# A nanobody interface on a cupredoxin family protein

A methionine on a β-strand lay between two hydrophobic side chains of the starting nanobody. It belonged to the target, a cupredoxin family copper-binding protein from Rhodobacterales. Every verdict on binding came from a prediction, and the structures were likewise computed, not measured.

Target sequence: MTTRRAFLAQSALGAAALAGLPRAAFAAGHQVTIQDFAFSPADLTVAAGDTVTFTNNDGAPHTATADGGAFDSGRMTRGMMSAITFETPGTYPYHCDFHPNMTGTITVT

Starting nanobody: QVQLQESGGGLVQAGGSLRLSCAASGNILRTDIMGWYRQAPGKEREFVASILREGRAGYADSVKGRFTISRDNAKNTVYLQMNSLKPEDTAVYYCAVERPYVGPTRSSSDYWGQGTQVTVSS

The predicted pose of the binder on its target:
């Protein structure tokens, strides 16, 4: 079993999507695919309370590890997914610990 | 909290099939990932398959093409259809619910079942 789930967990918050005011809400889900040693999309903007799910489609192991330590997916082998909920607005550059030139950015608004 | 109950394990000859079920009860979040892991004697627990609420699934290389994960969101139940079973598939299979986390330090929020034995005879 990998240790990729060692970070403090918190429940996701719901969010509404239309008309600029929440009317019925749950947190939006976003997906980042890891393939060919790249995060796709590499630059992703989400709202506070949204969840990003990383999926590793490569045979090589990867992580999504924040440069400043705000999050770490842990090791993901082929087919593994890791979900991270972002509650605090900010810009979070990240990389793969195994392949530091694999980079991305999550912007939380 | 989340409680998980696996069923469907057993003894089967190589080439056979089994279908595992896992019923989850408690507070299941829409962003939770449901999945299956297995542990053979003397080995580390390994990933088998996982699935998102909307049906997107991922598989370990060793089972891709032979195993199919699915879920019934109304029943909070996840299934593993295991076809073309091999002796190396022999293991205790664990259902898991993986909760999204926030922040740099996390406690485990993963929930695990008790496991169900699958034995594939040659």
């Amino acid at each position: 079993m990998t240790t990729r789930r060692a970070f403090l967990a918190q429940s996701a918050l719901g969010a509404a999507a239309l008309a600029g005011l929440p009317r019925a809400a749950f947190a939006a889900g976003h997906q980042v695919t890891i393939q060919d040693f790249a995060f796709s999309p590499a630059d992703l903007t989400v709202a506070a309370g949204d969840t990003v799910t990383f999926t590793n489609n490569d045979g090589a192991p990867h992580t999504a590890t924040a440069d400043g330590g705000a999050f770490d997916s842990g090791r993901m082998t082929r087919g593994m997914m890791s979900a991270i909920t972002f509650e605090t607005p900010g810009t979070y550059p990240y990389h793969c610990d195994f392949h530091p030139n694999m980079t991305g950015t999550i912007t939380v608004t | 909290q989340v409680q998980l109950q696996e069923s469907g394990g057993g003894l089967v000859q190589a080439g056979g099939s089994l279908r595992l079920s896992c019923a989850a009860s408690g507070n299941i979040l829409r962003t939770d990932i449901m999945g299956w892991y297995r542990q053979a004697p003397g080995k580390e627990r390994e990933f088998v398959a996982s699935i998102l609420r909307e049906g997107r699934a991922g598989y370990a290389d060793s089972v891709k093409g032979r195993f199919t994960i699915s879920r019934d969101n109304a029943k909070n139940t996840v299934y593993l259809q295991m076809n073309s079973l091999k002796p190396e598939d022999t293991a205790v299979y664990y259902c898991a619910v993986e909760r999204p986390y926030v922040g740099p330090t996390r406690s485990s929020s993963d929930y695990w079942g008790q496991g169900t034995q699958v034995t594939v005879s040659s």

Numbering runs sequentially along each chain, not by an antibody scheme. The methionine, target Met81, was flanked by binder Ile33 and Leu52. The binder's CDR3 loop paired its backbone with target Ala83 and Thr85, while framework Asp61 formed a salt bridge with target Arg78. In each round, a script applied replacements to the best binder so far, called the reference.

## CDR3 at the strand edge

Round 1 combined Tyr101Leu and Ser109Tyr in CDR3. Tyr101 had packed against target Ile84, paired with Ala83 and Thr85, and hydrogen-bonded to the backbone of Asp72 and Ser73; binder Ser109 had no lasting contact. Predicted binding improved, and both replacements entered the reference. In a shifted pose, Leu101 kept the pairing and packing without the bonds to Asp72 and Ser73, suggesting that those were dispensable. Binder Val102 stopped touching target Thr85, and Tyr109 found no steady partner. Neither replacement could be credited alone.

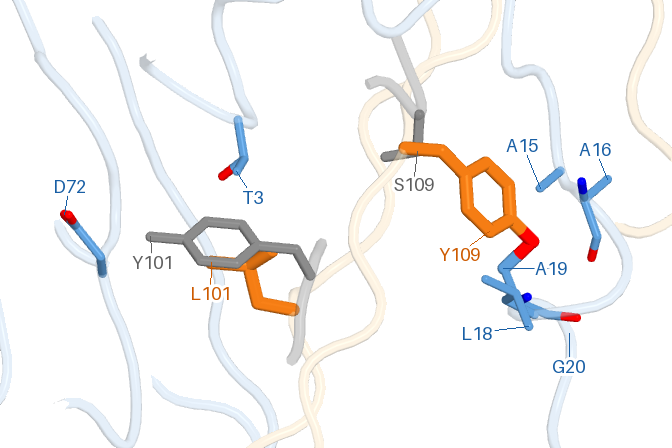
Tyr101Leu and Ser109Tyr, with old side chains in gray, new ones in orange, and target residues including Leu18 and Asp72 in blue. Each close-up shows one of several predicted models, with close polar atoms joined by dashes; only those that persist from model to model count as bonds in the text.

## CDR2 and the face around target Met81

Round 2 paired Ser50Met in CDR2 with Tyr109Ile. Ser50 had grazed target Gly79 and Met81, while Tyr109 had no stable contact. The variant came out far behind in the prediction and could not be placed reliably on the target. Methionine may have been too long for the space beside Met81, though its effect was not isolated.

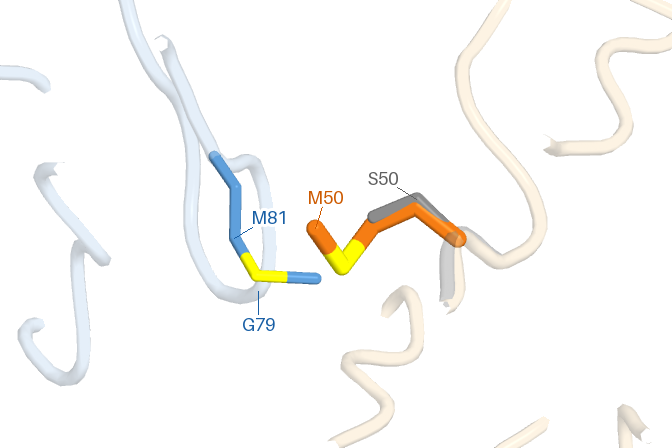
Ser50Met with target Gly79 and Met81.

Round 3 tested Gly58Asp, at another CDR2 position lightly touching target Gly79 and Met81. Predicted binding was much weaker. No dependable pose emerged, possibly because this close approach left no room for a side chain, particularly a charged one.

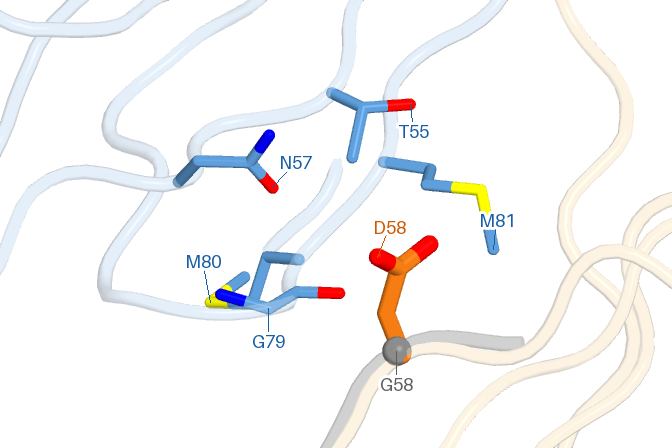
Gly58Asp with target Gly79, Met80 and Met81.

Round 4 introduced Leu52Phe, Arg99Gln and Ser107Gly. Leu52 had rested against target Thr53 and Met81, whereas the two CDR3 residues had no regular partners. This was a far poorer predicted binder, with an uncertain placement. A rigid aromatic ring may have fitted badly where leucine sat, but the CDR3 changes could also have contributed.

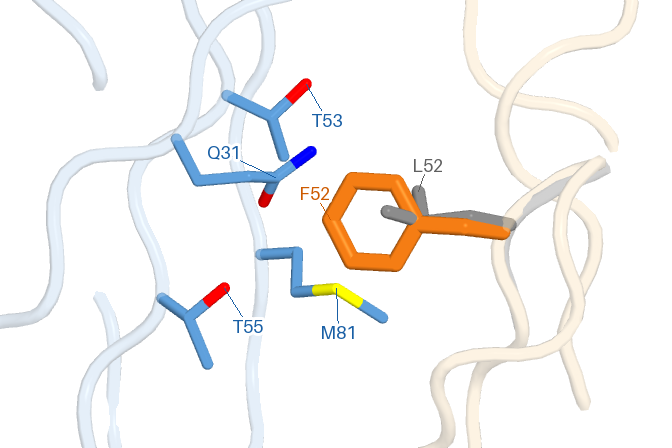
Leu52Phe with target Gln31, Thr53, Thr55 and Met81.

Round 5 brought together Gly58Asn, Ser107Gly and Tyr109Ser. Of the old residues, only Gly58 had even brushed the target, at Gly79 and Met81. The set was expected to hurt binding greatly and yielded no trustworthy pose. Since asparagine is neutral, the two results at position 58 suggested a need for glycine's size or flexibility, although the accompanying replacements left room for doubt.

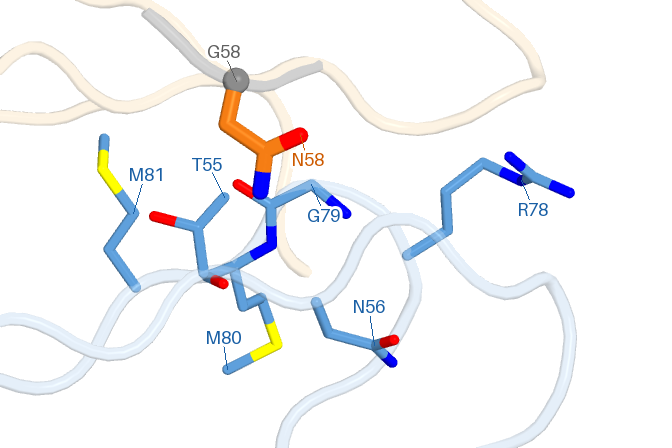
Gly58Asn with target Arg78, Gly79, Met80 and Met81.

Round 6 made the replacement Tyr59Lys, where tyrosine had skimmed target Arg78 and Gly79. Predicted binding was essentially unchanged, and the reference was kept. The pose moved, but lysine made the same faint contacts, so this side chain probably contributed little.

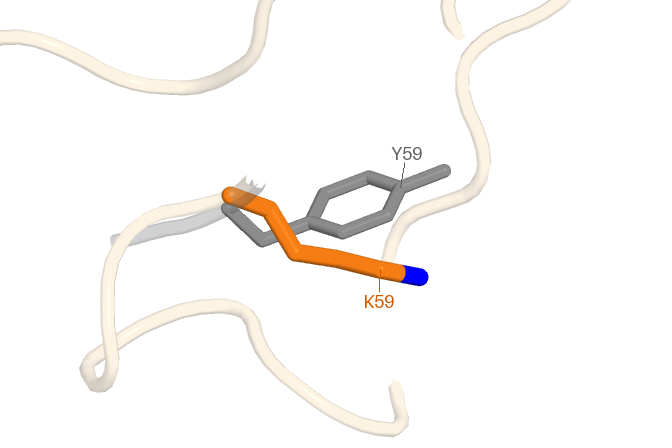
Tyr59Lys, with no target residue near enough to be drawn.

Round 7 combined Leu52Ser, Arg99Lys and Val102Tyr. Leu52 had packed against target Thr53 and Met81, and Val102 against target Glu87; Arg99 had no persistent contact. Predicted binding was sharply reduced, and no credible complex was obtained. Small, polar serine would leave Met81 less covered, a plausible cause that could not be separated from the other two changes.

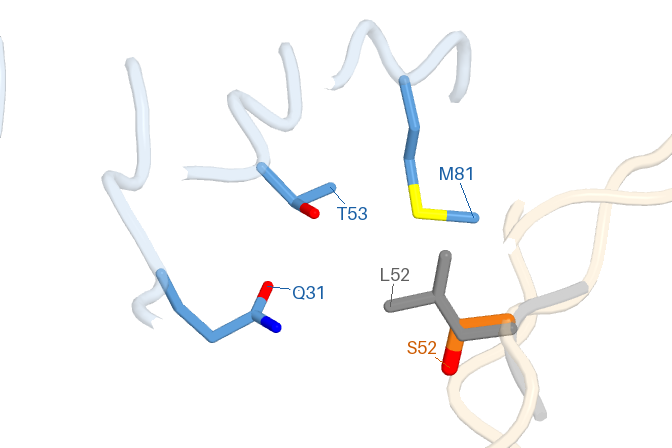
Leu52Ser with target Gln31, Thr53 and Met81.

## The aliphatic contacts and the rim at target Arg78

Round 8 exchanged isomers through Ile33Leu and Leu101Ile. Ile33 in CDR1 had touched target Met81 and Ser82, while Leu101 had lain against target Ile84 and paired with Ala83 and Thr85. The variant came out about level in the prediction and was not retained. In the altered pose, Leu33 lost Ser82, while Ile101 kept the earlier contacts and added target Ser73. A small loss and a small gain may have cancelled, or both changes may have been neutral.

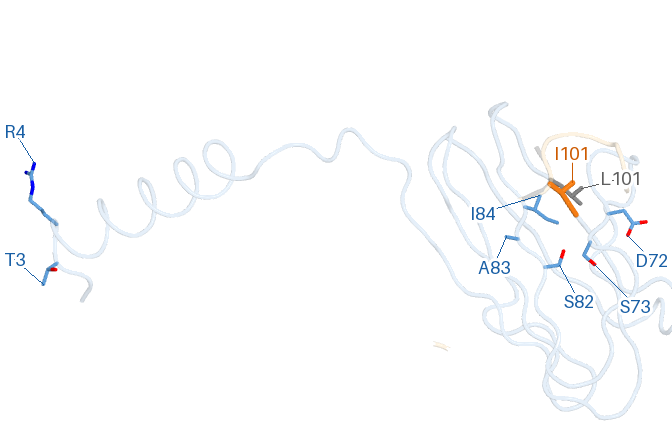
Leu101Ile with target Ser73, Ala83 and Ile84.

Round 9 comprised Leu29Trp, Tyr59Asp and Tyr109Phe. Tyr59 had made glancing contact with target Arg78 and Gly79; the other two had no steady partners. Predicted binding stayed about the same, as did the reference. The pose shifted, Asp59 gained a salt bridge and a backbone hydrogen bond with Arg78, and binder Lys64 packed against that arginine too. Trp29 and Phe109 remained unengaged. Exposed charge pairs often barely repay the cost of displacing water, which may have applied here.

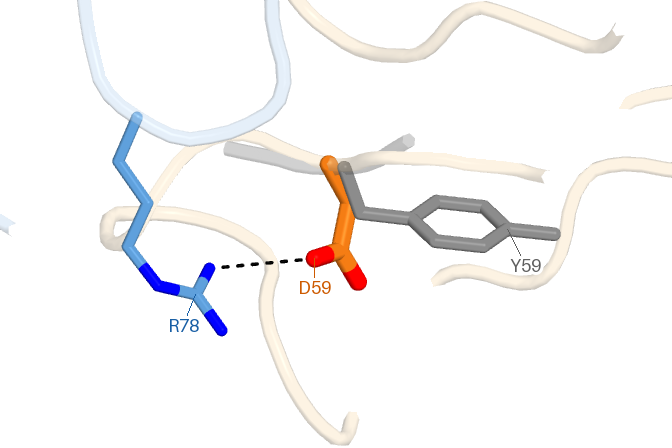
Tyr59Asp with target Arg78.

Round 10 joined Ser50Gly with Leu101Ile and Tyr109Phe. Ser50 had grazed target Gly79 and Met81, Leu101 had engaged target Ala83 to Thr85, and Tyr109 had no lasting contact. The variant was a better predicted binder, and all three replacements were carried forward. The pose adjusted, leaving Gly50 just touching Met81, Ile101 also reaching target Ser73, and Phe109 without a partner. The latter two had appeared in neutral rounds, so extra room from glycine was a reasonable, though unproven, explanation.

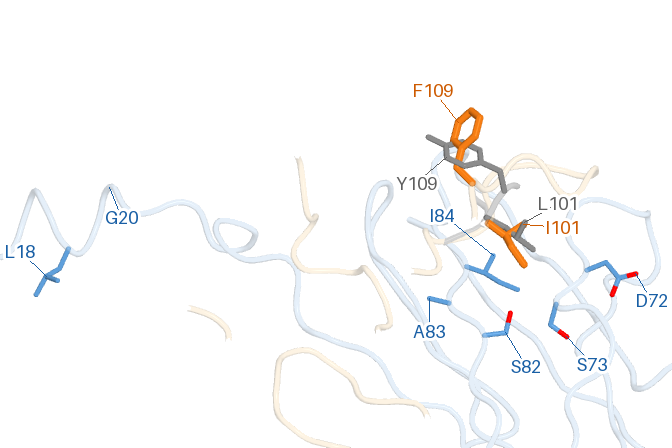
Leu101Ile and Tyr109Phe with target residues including Ser73, Ala83 and Ile84.

## CDR3 along target Ala83 to Glu87

Round 11 tested Gly103Ala alone, where glycine had only brushed target Ala70 and Phe71. Predicted binding was stronger, and the variant became the reference. Ala103 packed against target Phe71 and Phe86 and formed backbone hydrogen bonds with Thr85 and Glu87. As the pose shifted, binder Ile33 reached target Ala83, binder Pro104 reached target Thr88, and binder Arg106 bonded to the backbone of target Gly69. The methyl group probably filled a small hydrophobic space while steadying the loop for longer strand pairing.

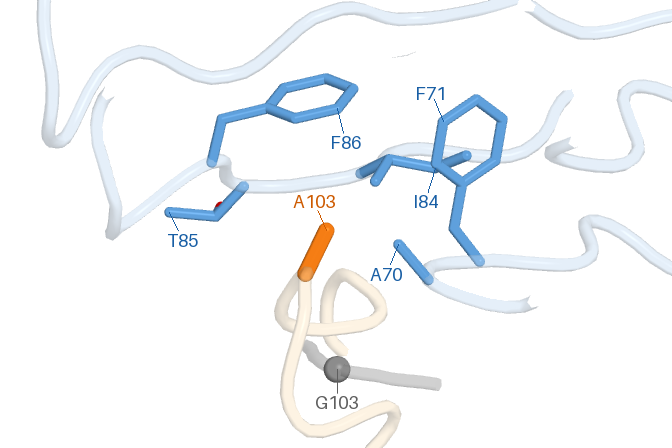
Gly103Ala with target Ala70, Phe71, Ile84, Thr85 and Phe86.

Round 12 paired Arg30Tyr with Pro100Thr. Arg30 had scarcely reached target Ala27, whereas Pro100 had packed against target Thr51, Ala83 and Ile84. The pair fell far behind in the prediction. In the new pose, Thr100 kept only a faint contact with Ala83, Tyr30 had no steady partner, and binder Thr31 lost target Thr51. Losing proline's ring, which supplies both nonpolar surface and rigidity, was the likelier cause, although it was not tested alone.

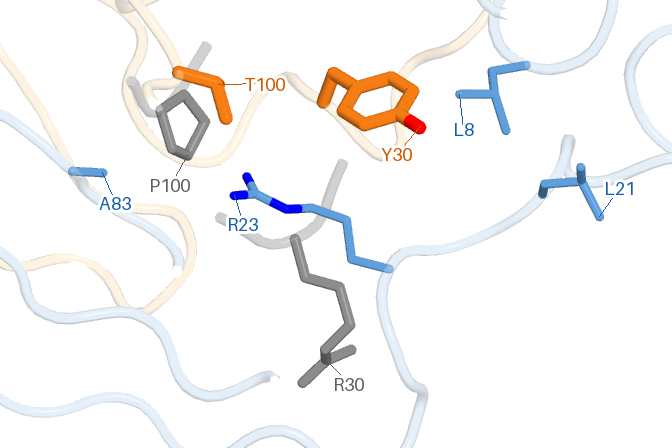
Pro100Thr and Arg30Tyr with target Leu8, Leu21, Arg23 and Ala83.

Round 13 restored the starting residue through Ile101Tyr. Isoleucine had sat against target Ile84 while pairing with Ala83 and Thr85. Predicted binding was reduced. Tyrosine preserved those contacts and added target Phe71, but binder Arg106 lost its packing against target Ala70. The larger ring may have crowded the loop, a reading consistent with round 1.

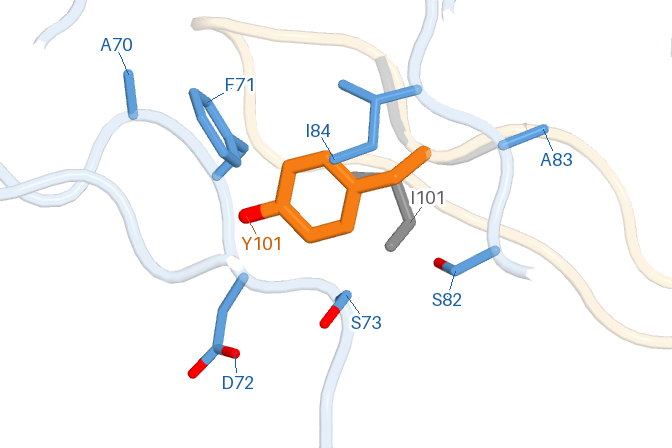
Ile101Tyr with target Ala70, Phe71, Ala83 and Ile84.

Round 14 examined Arg106Lys, where arginine had touched target Ala70 and hydrogen-bonded to the backbone of Gly69. The replacement was expected neither to help nor to hurt appreciably, and arginine stayed. Lysine kept the packing without the hydrogen bond, implying that the bond added little.

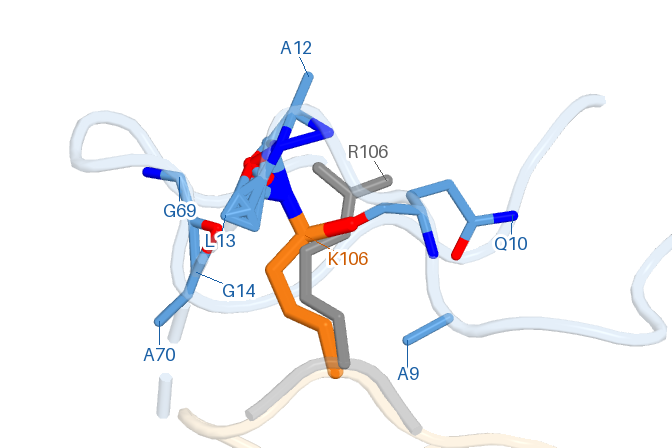
Arg106Lys with target residues including Gly69 and Ala70.

## CDR1 and CDR2 over target Met81 and Gln31

Round 15 introduced Ile33His, at a residue that by then spanned target Met81, Ser82 and Ala83. The result was a poorer predicted binder. Histidine touched only Met81, and a new hydrogen bond from binder Arg56 to target Thr55 did not compensate. A flat, polar ring probably covered this strand less well than a branched aliphatic chain.

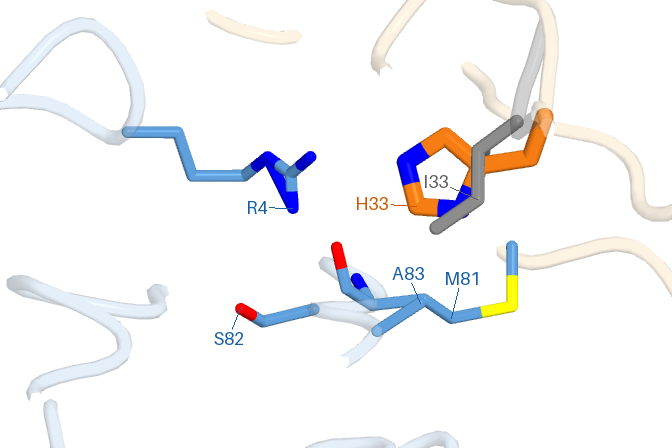
Ile33His with target Met81, Ser82 and Ala83.

Round 16 tested Ile51Pro, where isoleucine had made only marginal contact with target Met81. Predicted binding was far weaker, with no reliable pose. So slight a contact hardly explained the loss. Proline lacks a backbone amide hydrogen and may have distorted the binder strand that positions Leu52.

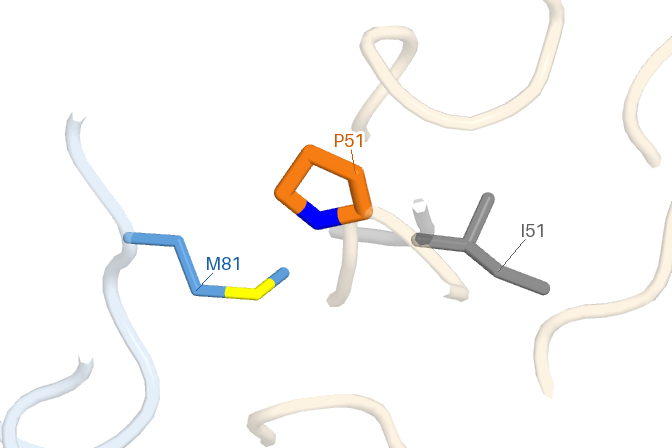
Ile51Pro with target Met81.

Round 17 made the replacement Arg56Ser, where arginine had packed against and hydrogen-bonded to target Gln31. Predicted binding was about equal, and the reference stood. Serine only grazed target Gln31 and Met81, so the arginine's contacts appeared dispensable, perhaps because binder Glu54 also bonded to Gln31.

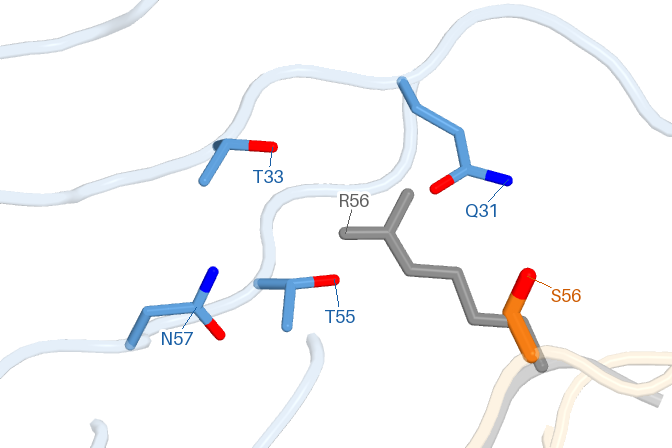
Arg56Ser with target Gln31, Thr33, Thr55 and Asn57.

## The interface as a whole

The best design was the reference from round 11, which differed from the start by Ser50Gly, Tyr101Ile, Gly103Ala and Ser109Phe. Its predicted binding was far stronger than the starting nanobody's, and its interface was modelled with confidence.

Final nanobody: QVQLQESGGGLVQAGGSLRLSCAASGNILRTDIMGWYRQAPGKEREFVAGILREGRAGYADSVKGRFTISRDNAKNTVYLQMNSLKPEDTAVYYCAVERPIVAPTRSSFDYWGQGTQVTVSS

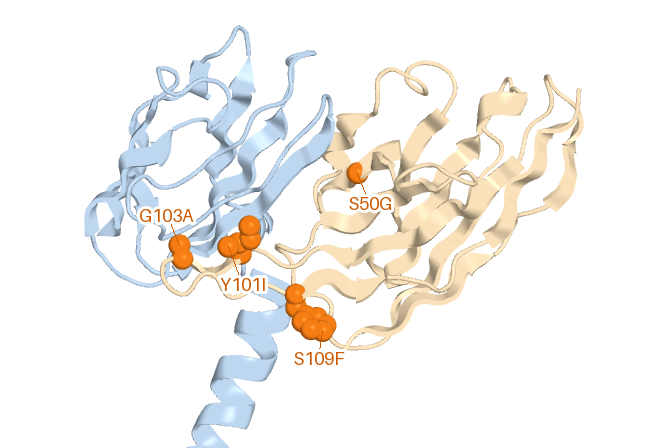
The final complex, with the target in pale blue, the binder in pale orange, and side chains that differ from the start as orange spheres.

The predictions favored a CDR3 that paired its backbone with target Ala83, Thr85 and Glu87 and carried compact, nonpolar side chains. These were Pro100 against target Thr51, Ala83 and Ile84, an aliphatic residue at 101 against target Ile84, and Ala103 against target Phe71 and Phe86. They also favored branched aliphatic residues at binder positions 33 and 52 around target Met81, with little bulk at 50 and glycine at 58. Framework Phe47, on target Gly79 and Met80, and Asp61, on target Arg78, kept their contacts but were never varied.

Polar contacts at binder positions 56, 59 and 106 made little predicted difference. The predictions disfavored histidine at 33, proline at 51, aspartate at 58 and tyrosine at 101. Less certainly, because other replacements came with them, they also argued against enlarging residue 50, placing asparagine at 58, or giving up Leu52 or Pro100.